Researcher: How does a nanobody grip a surface where long, positively charged lysines lie among hydrophobic side chains? That is the problem posed by this site on PPOD1 peroxidase from Acanthamoeba castellanii.

The target sequence is: MPKKFTIKTHHGKYLCAEPAHTVVGNRDAAAAWEHREVIKLGGGKVYLKSAHGKYLSAETNGTVVANRDTPKEWETFHVHKLGNKKVHFKTHHGKYLCVEPSGKVIADRAAPKEWETFEFRKTH

The starting nanobody is: QVQLVESGGGSVQAGGSLRLSCAASGNTSDIEIMGWFRQGPGKEREGVASINTGDGSTYYTDSVKGRFTISQDNAKNTIYLQMNSLKPEDTAMYFCAGDDLYFDGPLRRRGYDYWGRGTQVTVSS

The predicted pose of the binder on its target:
């Protein structure tokens, strides 16, 4: 079976890739849209493929979308493990993925804190 | 949950050999890396050897290269550490470790979430 992972925010919600290719961090439970495939590239680098078959991307301005068909540099995330399934995700642009208390997802943080810390768990 | 159980520790004279085993049980199909760490008297726990369970790649700390060999039997969810030419400085509690998500740093302690209770290896001069 393909390996699927959930990403749980500091706020206790799940990261979701919606059919419209938006990415939000406001889901109370992990259903299909909260699971993604992880493609390992070596060196702690991954692509994150949504349930809709698209790759998550961090744009230069920090906008995070899940609309890419072909993954390249902007779809590369560096995973830093912190123990206990906790991680930071660092983008190609040197910034950290963040989910704000509202559920807004943005990758504009230069240094990681609590809102940039996620539980990254395999579910299958 | 994943449970790791080590065996094969004991006492041996310098120059001797021991073979450690670590059996994994529970939800083991998700494990991507397993390895051995050791902690000697008054020392910090250090990585010794690890193996990527998917592609078989192995990693060793410099002080054991050429003397220790890590291997796996995926059908039994078990890894082994063959320790040859043992030295008194190899005396330590040896711990099996594992994790579901492998990244760079295969000998770094913080990369591993699953841990066994350890098995003692004592090498007398």
């Amino acid at each position: 079976m393909p390996k699927k992972f959930t990403i749980k925010t500091h706020h206790g919600k799940y990261l979701c890739a919606e059919p419209a290719h938006t990415v939000v961090g406001n889901r109370d439970a992990a259903a299909a849209w909260e699971h993604r495939e992880v493609i390992k590239l070596g060196g702690g680098k991954v692509y994150l493929k949504s349930a809709h078959g698209k790759y998550l991307s961090a744009e230069t301005n920090g906008t995070v979308v899940a609309n890419r068909d072909t993954p390249k540099e902007w779809e590369t995330f560096h995973v830093h493990k912190l123990g206990n399934k906790k991680v930071h995700f660092k983008t190609h642009h040197g910034k950290y993925l963040c989910v704000e208390p509202s559920g807004k997802v943005i990758a504009d943080r230069a240094a990681p804190k609590e809102w940039e810390t996620f539980e990254f768990r395999k579910t299958h | 949950q994943v449970q790791l159980v080590e065996s094969g520790g004991g006492s041996v004279q310098a120059g001797g050999s021991l073979r450690l085993s670590c059996a994994a049980s529970g939800n083991t199909s998700d494990i991507e890396i397993m390895g051995w760490f050791r902690q000697g008297p008054g020392k910090e726990r250090e990585g010794v050897a690890s193996i990527n369970t998917g592609d078989g790649s192995t990693y060793y700390t410099d002080s054991v290269k050429g003397r220790f060999t890590i291997s796996q039997d995926n059908a039994k969810n078990t890894i082994y550490l063959q320790m040859n030419s043992l030295k008194p400085e190899d005396t330590a509690m040896y711990f099996c470790a594992g994790d579901d998500l492998y990244f760079d740093g295969p000998l770094r302690r913080r990369g591993y979430d699953y841990w066994g209770r350890g098995t003692q290896v004592t090498v007398s001069s």

Modeller: Every structure and outcome here is computed, and none rests on a binding measurement. Numbering runs sequentially along each chain, without an antibody scheme. The starting nanobody has no reliable pose.

Researcher: What do the nanobody substitutions G54D, L101F and F103T do?

Modeller: Together they rank better and become the parent sequence, the design to beat. A pose emerges in which Asp54 in CDR2 forms a salt bridge with target Lys3. In CDR3, Phe101 lies against the target's Phe5, Val38, Lys40, Val79, Lys81 and Phe120, while Thr103 only grazes the surface. Charge pairing and aromatic burial plausibly help, but their shares cannot be separated.

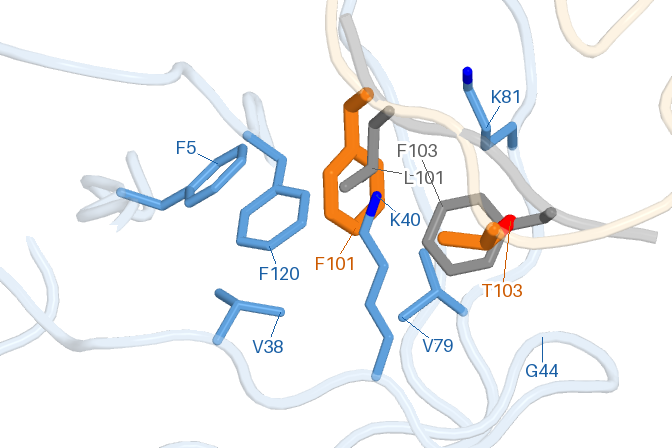
L101F and F103T near target Phe5, Val79, Lys81 and Phe120, with old side chains gray, new ones orange and target residues blue. Only one of the repeated predictions is pictured each time, with dashes for its possible hydrogen bonds; the description keeps to bonds found in a majority of the models.

Researcher: And D99N with T103H, both in CDR3?

Modeller: That step ranks far worse, with no dependable pose. Asparagine lacks the charge that paired Asp99 with target Lys81, and histidine adds bulk near target Gly44. Either could be responsible.

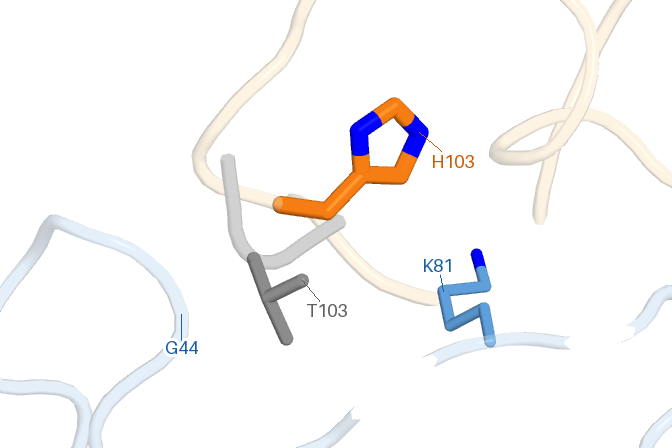
T103H overlaid on the earlier pose, beside target Gly44 and Lys81.

Researcher: What about D99S with R108A?

Modeller: A large predicted gain, and both carry forward. Ser99 hydrogen-bonds to target Lys81 in place of the salt bridge, so charge at 99 looks dispensable. Neither residue at 108 makes a lasting contact. CDR1 also rearranges, with Ser29's backbone bonding to target Lys122 and His124, and Asp30 moving from Lys122 to Lys85. Removing arginine might ease repulsion from the lysines, but neither substitution is isolated.

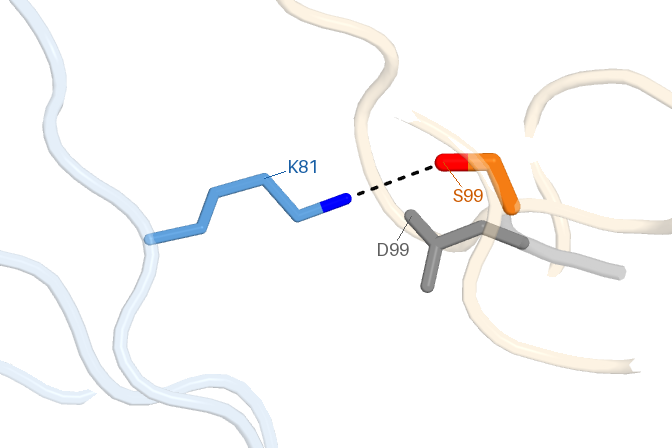
D99S beside target Lys81.

Researcher: How do S29D and F101G fare?

Modeller: They are predicted to be very damaging, and no convincing pose remains. Glycine removes the ring covering the target's hydrophobic patch, a likely cost, though the change at Ser29 may contribute.

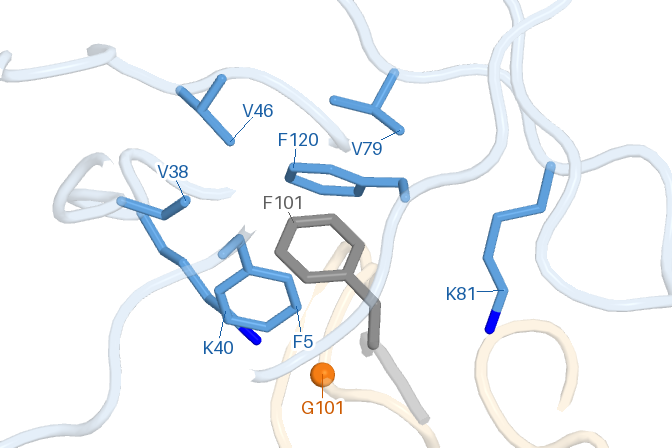
F101G overlaid on the earlier pose, with target Phe5, Val79 and Phe120.

Researcher: Suppose we combine D30G, D100E and F101L.

Modeller: The variant ranks far worse and cannot be placed reliably. In the parent sequence, Asp30 pairs with target Lys85 and Arg121, and Asp100 with Lys85. This step deletes one carboxylate, lengthens the other and replaces the aromatic ring, so the cause is unresolved.

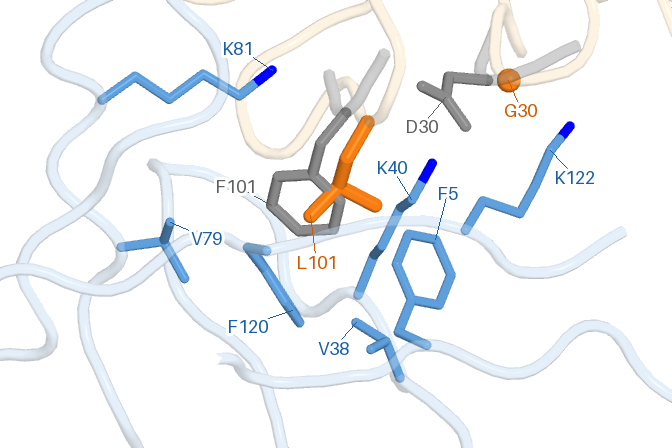
F101L and D30G, with target Phe5, Val79, Phe120 and Lys122.

Researcher: What of D30E, S99N and D100L?

Modeller: Again a large predicted loss, with the pose uncertain. Glutamate keeps the charge at 30 but changes its reach, leucine cannot form a salt bridge with target Lys85, and asparagine may fit less well than Ser99 beside target Lys81.

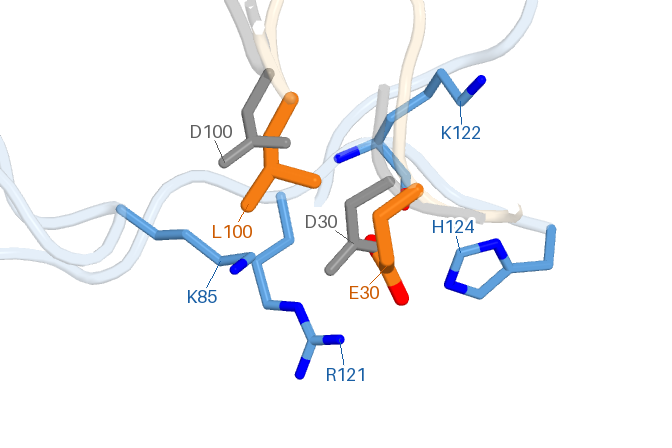
D30E and D100L overlaid on the earlier pose, near target Lys85, Arg121 and His124.

Researcher: And S29R with D54E?

Modeller: This is expected to be a much weaker binder, in a shifted pose. Arg29 rests against target His124 without serine's backbone bonds. Glu54 pairs with target Lys3, whereas Asp54 paired with Lys122, and Asp30 loses its bridges to Lys85 and Arg121. New polar contacts form elsewhere but apparently do not compensate.

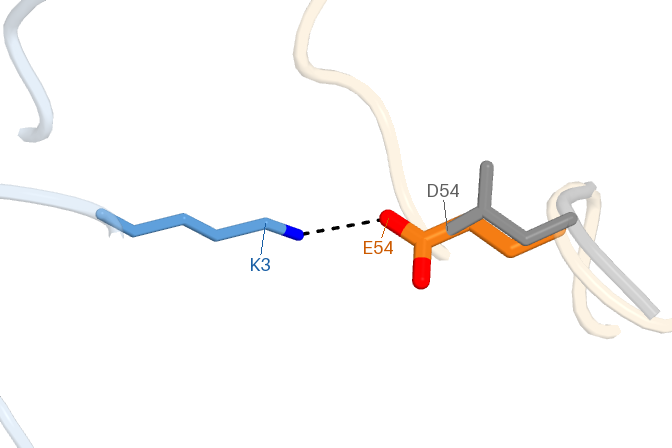
D54E near target Lys3, with the old binder overlaid on the new pose.

Researcher: What happens with S29D and E32A in CDR1?

Modeller: They rank far worse, leaving no trustworthy pose. Alanine gives up Glu32's salt bridge to target Lys40, and aspartate may disturb the backbone bonding at 29. Moving an acid along the loop does not seem to preserve its value.

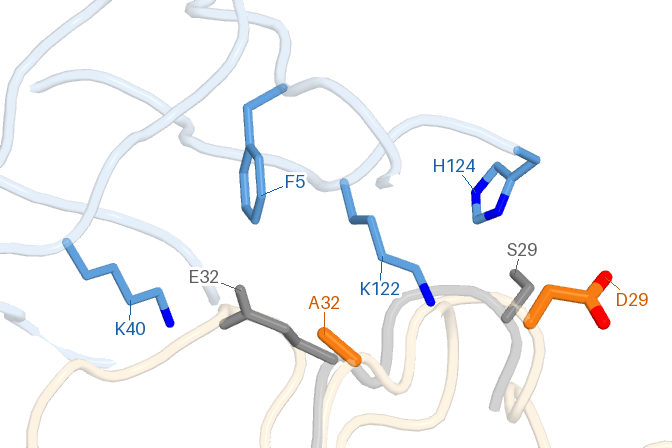
E32A and S29D overlaid on the earlier pose, with target Lys40, Lys122 and His124.

Researcher: What does G111D do alone?

Modeller: It is predicted to boost binding and joins the parent sequence. This CDR3 position keeps its backbone hydrogen bond to target Lys81 and gains no salt bridge. Phe101, however, trades target Val38 and Lys40 for Lys81 and Val87, and Asp30 settles against Arg121. The benefit may be indirect, through a less flexible loop or general attraction to the basic surface.

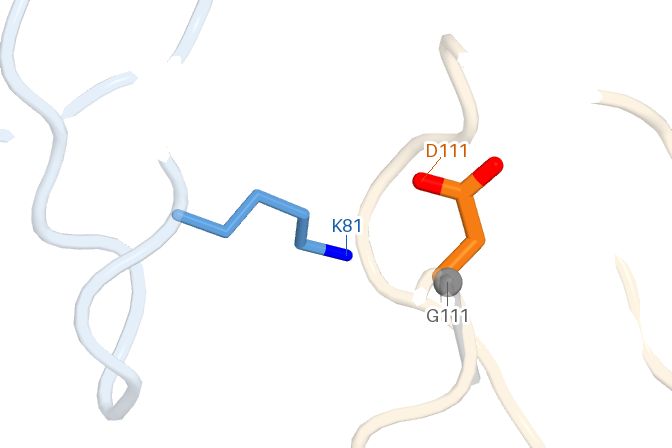
G111D beside target Lys81.

Researcher: How about D54G, S99K and D113L?

Modeller: That combination is predicted to be highly damaging, and the pose becomes unreliable. Asp54 and CDR3's Asp113 bridged to target Lys122 and Lys81 respectively. Removing both acids while adding a lysine near Lys81 probably spoils the charge match.

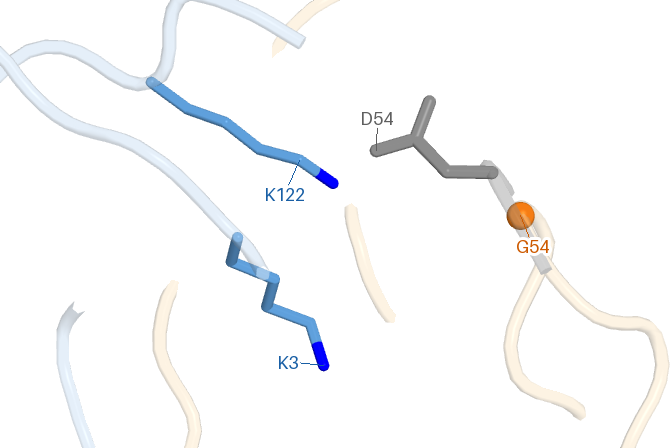
D54G with target Lys3 and Lys122.

Researcher: And F101Q, Y102I and D113E?

Modeller: They rank far worse, without a credible pose. Polar glutamine is a poor chemical match for Phe101's patch, isoleucine replaces the tyrosine lying along target Lys40, and glutamate lengthens the partner of target Lys81. Any of these could matter.

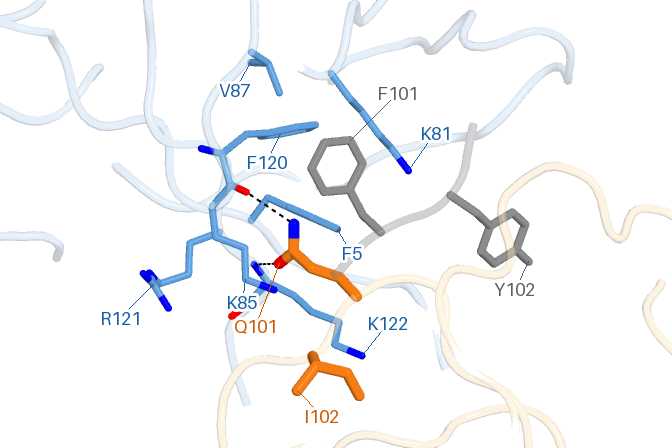
F101Q and Y102I, with target Phe5, Lys81, Val87 and Phe120.

Researcher: What about D100E by itself?

Modeller: It is predicted to diminish binding. Glu100 still touches target Lys85, but hydrogen-bonds to its backbone instead of forming aspartate's salt bridge. Asp30 also loses its packing against target Arg121. The charge is unchanged, so the extra methylene appears to misplace the carboxylate.

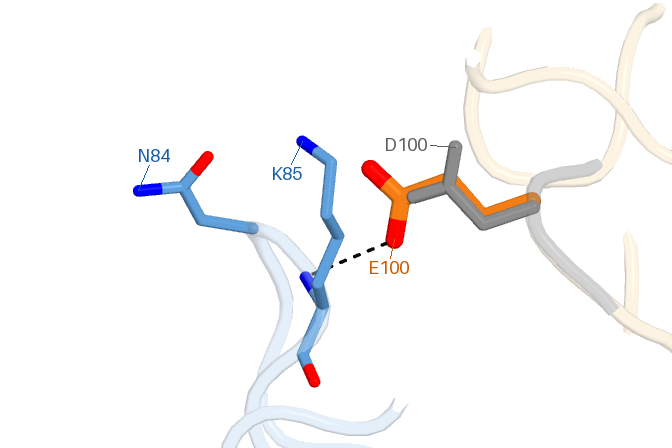
D100E beside target Asn84 and Lys85.

Researcher: How do S29T, Y102F and D111N compare?

Modeller: They bring a large predicted loss. Thr29 bonds to target His124 but no longer to Lys122. Phe102 and Asn111 preserve their predecessors' contacts, yet Phe101 slips from target Lys81 and Val87 back to Val38 and Lys40. That reverses the shift seen with G111D, hinting that the charge at 111 matters, though these modest contact changes do not fully explain the drop.

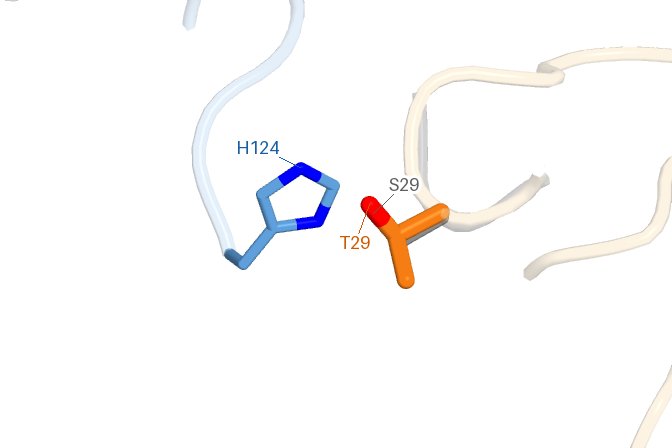
S29T beside target His124.

Researcher: What comes of F101L, T103F and D111G?

Modeller: The result ranks far worse. Leu101 keeps its backbone bond to target Lys81 but packs only against Phe5 and Phe120. Phe103 spreads beyond threonine's site at target Gly44, Val46 and Val79, reaching Lys40, Lys81 and Phe120. Gly111 retains its backbone bond but undoes an earlier gain, and Ile31 and Asp54 loosen from target Lys122. More contact at 103 evidently does not offset the rest.

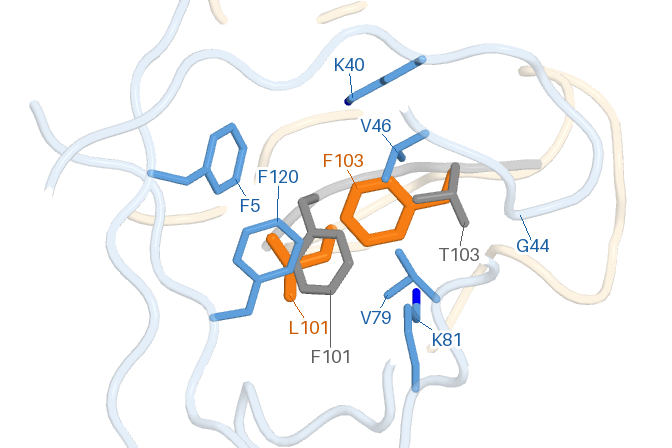
T103F and F101L, with target Phe5, Val46, Val79 and Phe120.

Researcher: And D30G with D104G?

Modeller: Expect a far weaker binder from the prediction. Gly30 only brushes target Lys122, giving up the bonds to Lys85, Arg121 and His124. In CDR3, Gly104 loses aspartate's hydrogen bonds to the backbone of target Gly43 and Gly44. Both loops thus shed polar anchors, and the glycines may also make them floppier.

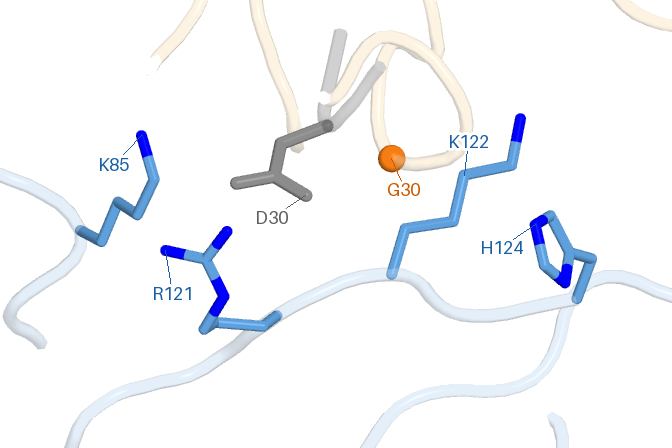
D30G with target Lys85, Arg121, Lys122 and His124.

Researcher: What about Y102F, T103F and D111G?

Modeller: These rank far worse too, with no dependable pose. The parent sequence's contacts with target Lys40, Gly44 and Lys81 can no longer be assumed. Phenylalanine at 102 or 103 has each been compatible with a pose before, so a simple clash is not an obvious explanation.

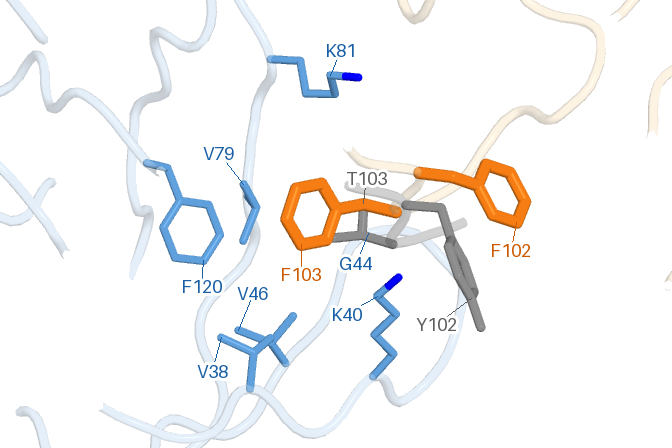
T103F and Y102F, with target Lys40, Gly44, Val46 and Val79.

Researcher: How does T103D with D113N turn out?

Modeller: It is predicted to diminish binding sharply. Asp103 adds a backbone bond to target Gly43 but loses threonine's packing on Val46 and Val79, which suit a methyl group better than a carboxylate. Neutral Asn113 loses the salt bridge to target Lys81. Either change could account for the result.

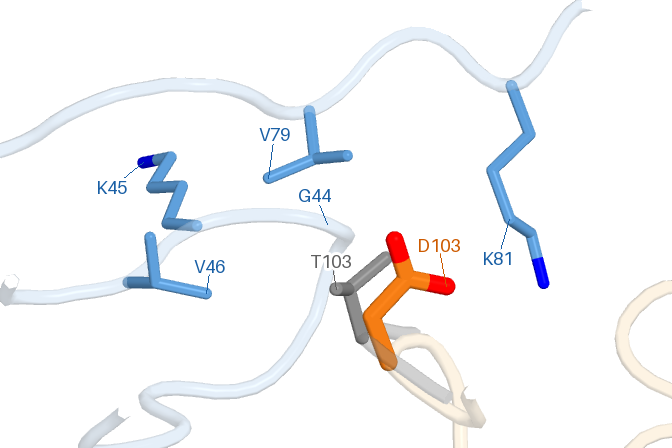
T103D with target Gly44, Val46 and Val79.

Researcher: And S29T, D111E and D113V?

Modeller: Another large predicted loss, with no reliable pose. Valine cannot keep Asp113's bridge to target Lys81, while the larger residues at 29 and 111 might disturb backbone bonding. Their effects cannot be separated.

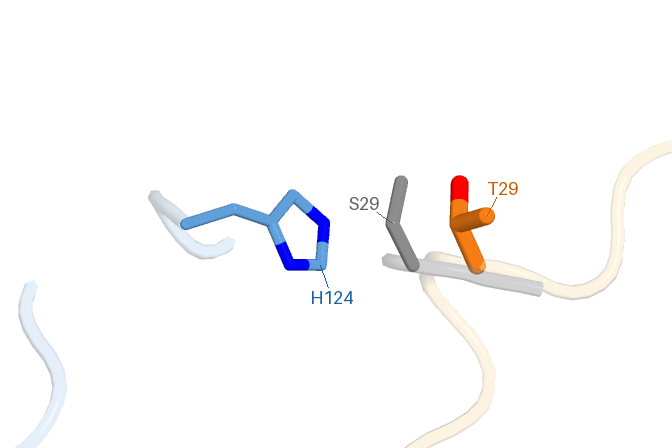
S29T beside target His124.

Researcher: Which design stands best overall?

Modeller: The one carrying G54D, D99S, L101F, F103T, R108A and G111D. It ranks far better than the start, although its predicted interface is only moderately confident.

Its sequence is: QVQLVESGGGSVQAGGSLRLSCAASGNTSDIEIMGWFRQGPGKEREGVASINTDDGSTYYTDSVKGRFTISQDNAKNTIYLQMNSLKPEDTAMYFCAGSDFYTDGPLARRDYDYWGRGTQVTVSS

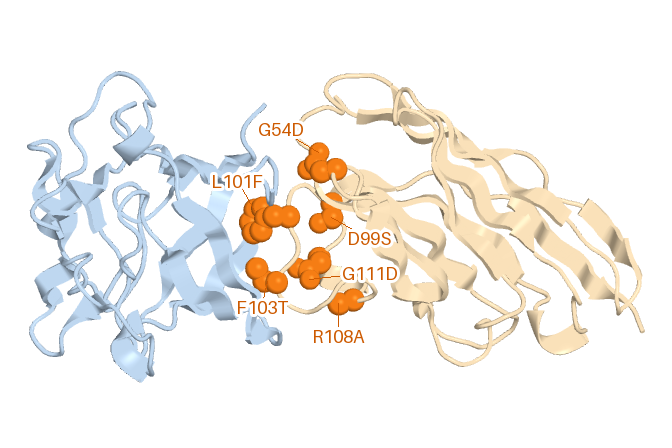
The final complex, with the target pale blue, the binder pale orange and side chains that differ from the start as orange spheres.

Researcher: What does this target want from a binder?

Modeller: The predictions favor an aromatic centre surrounded by well-placed acids. The binder's Phe101 covers target Phe5, Val79, Val87 and Phe120, with small Thr103 against Val46 and Val79, and Tyr102 along Lys40. Binder Asp30 and Asp100 pair with target Lys85, Asp30 also with Arg121, Glu32 with Lys40, Asp54 with Lys122 and Asp113 with Lys81. Hydrogen bonds from binder Ser29, Ile31, Asp104 and Asp111 secure the edges, and serine is favored at 99 alongside alanine at 108.

The predictions argue against stripping those acids, adding positive charge, replacing Phe101 with smaller residues, or putting bulk or charge at 103. Most of that evidence comes from combined substitutions. The isolated cases favor aspartate over glycine at 111, and aspartate over glutamate at 100, where reach appears to matter even when charge is conserved.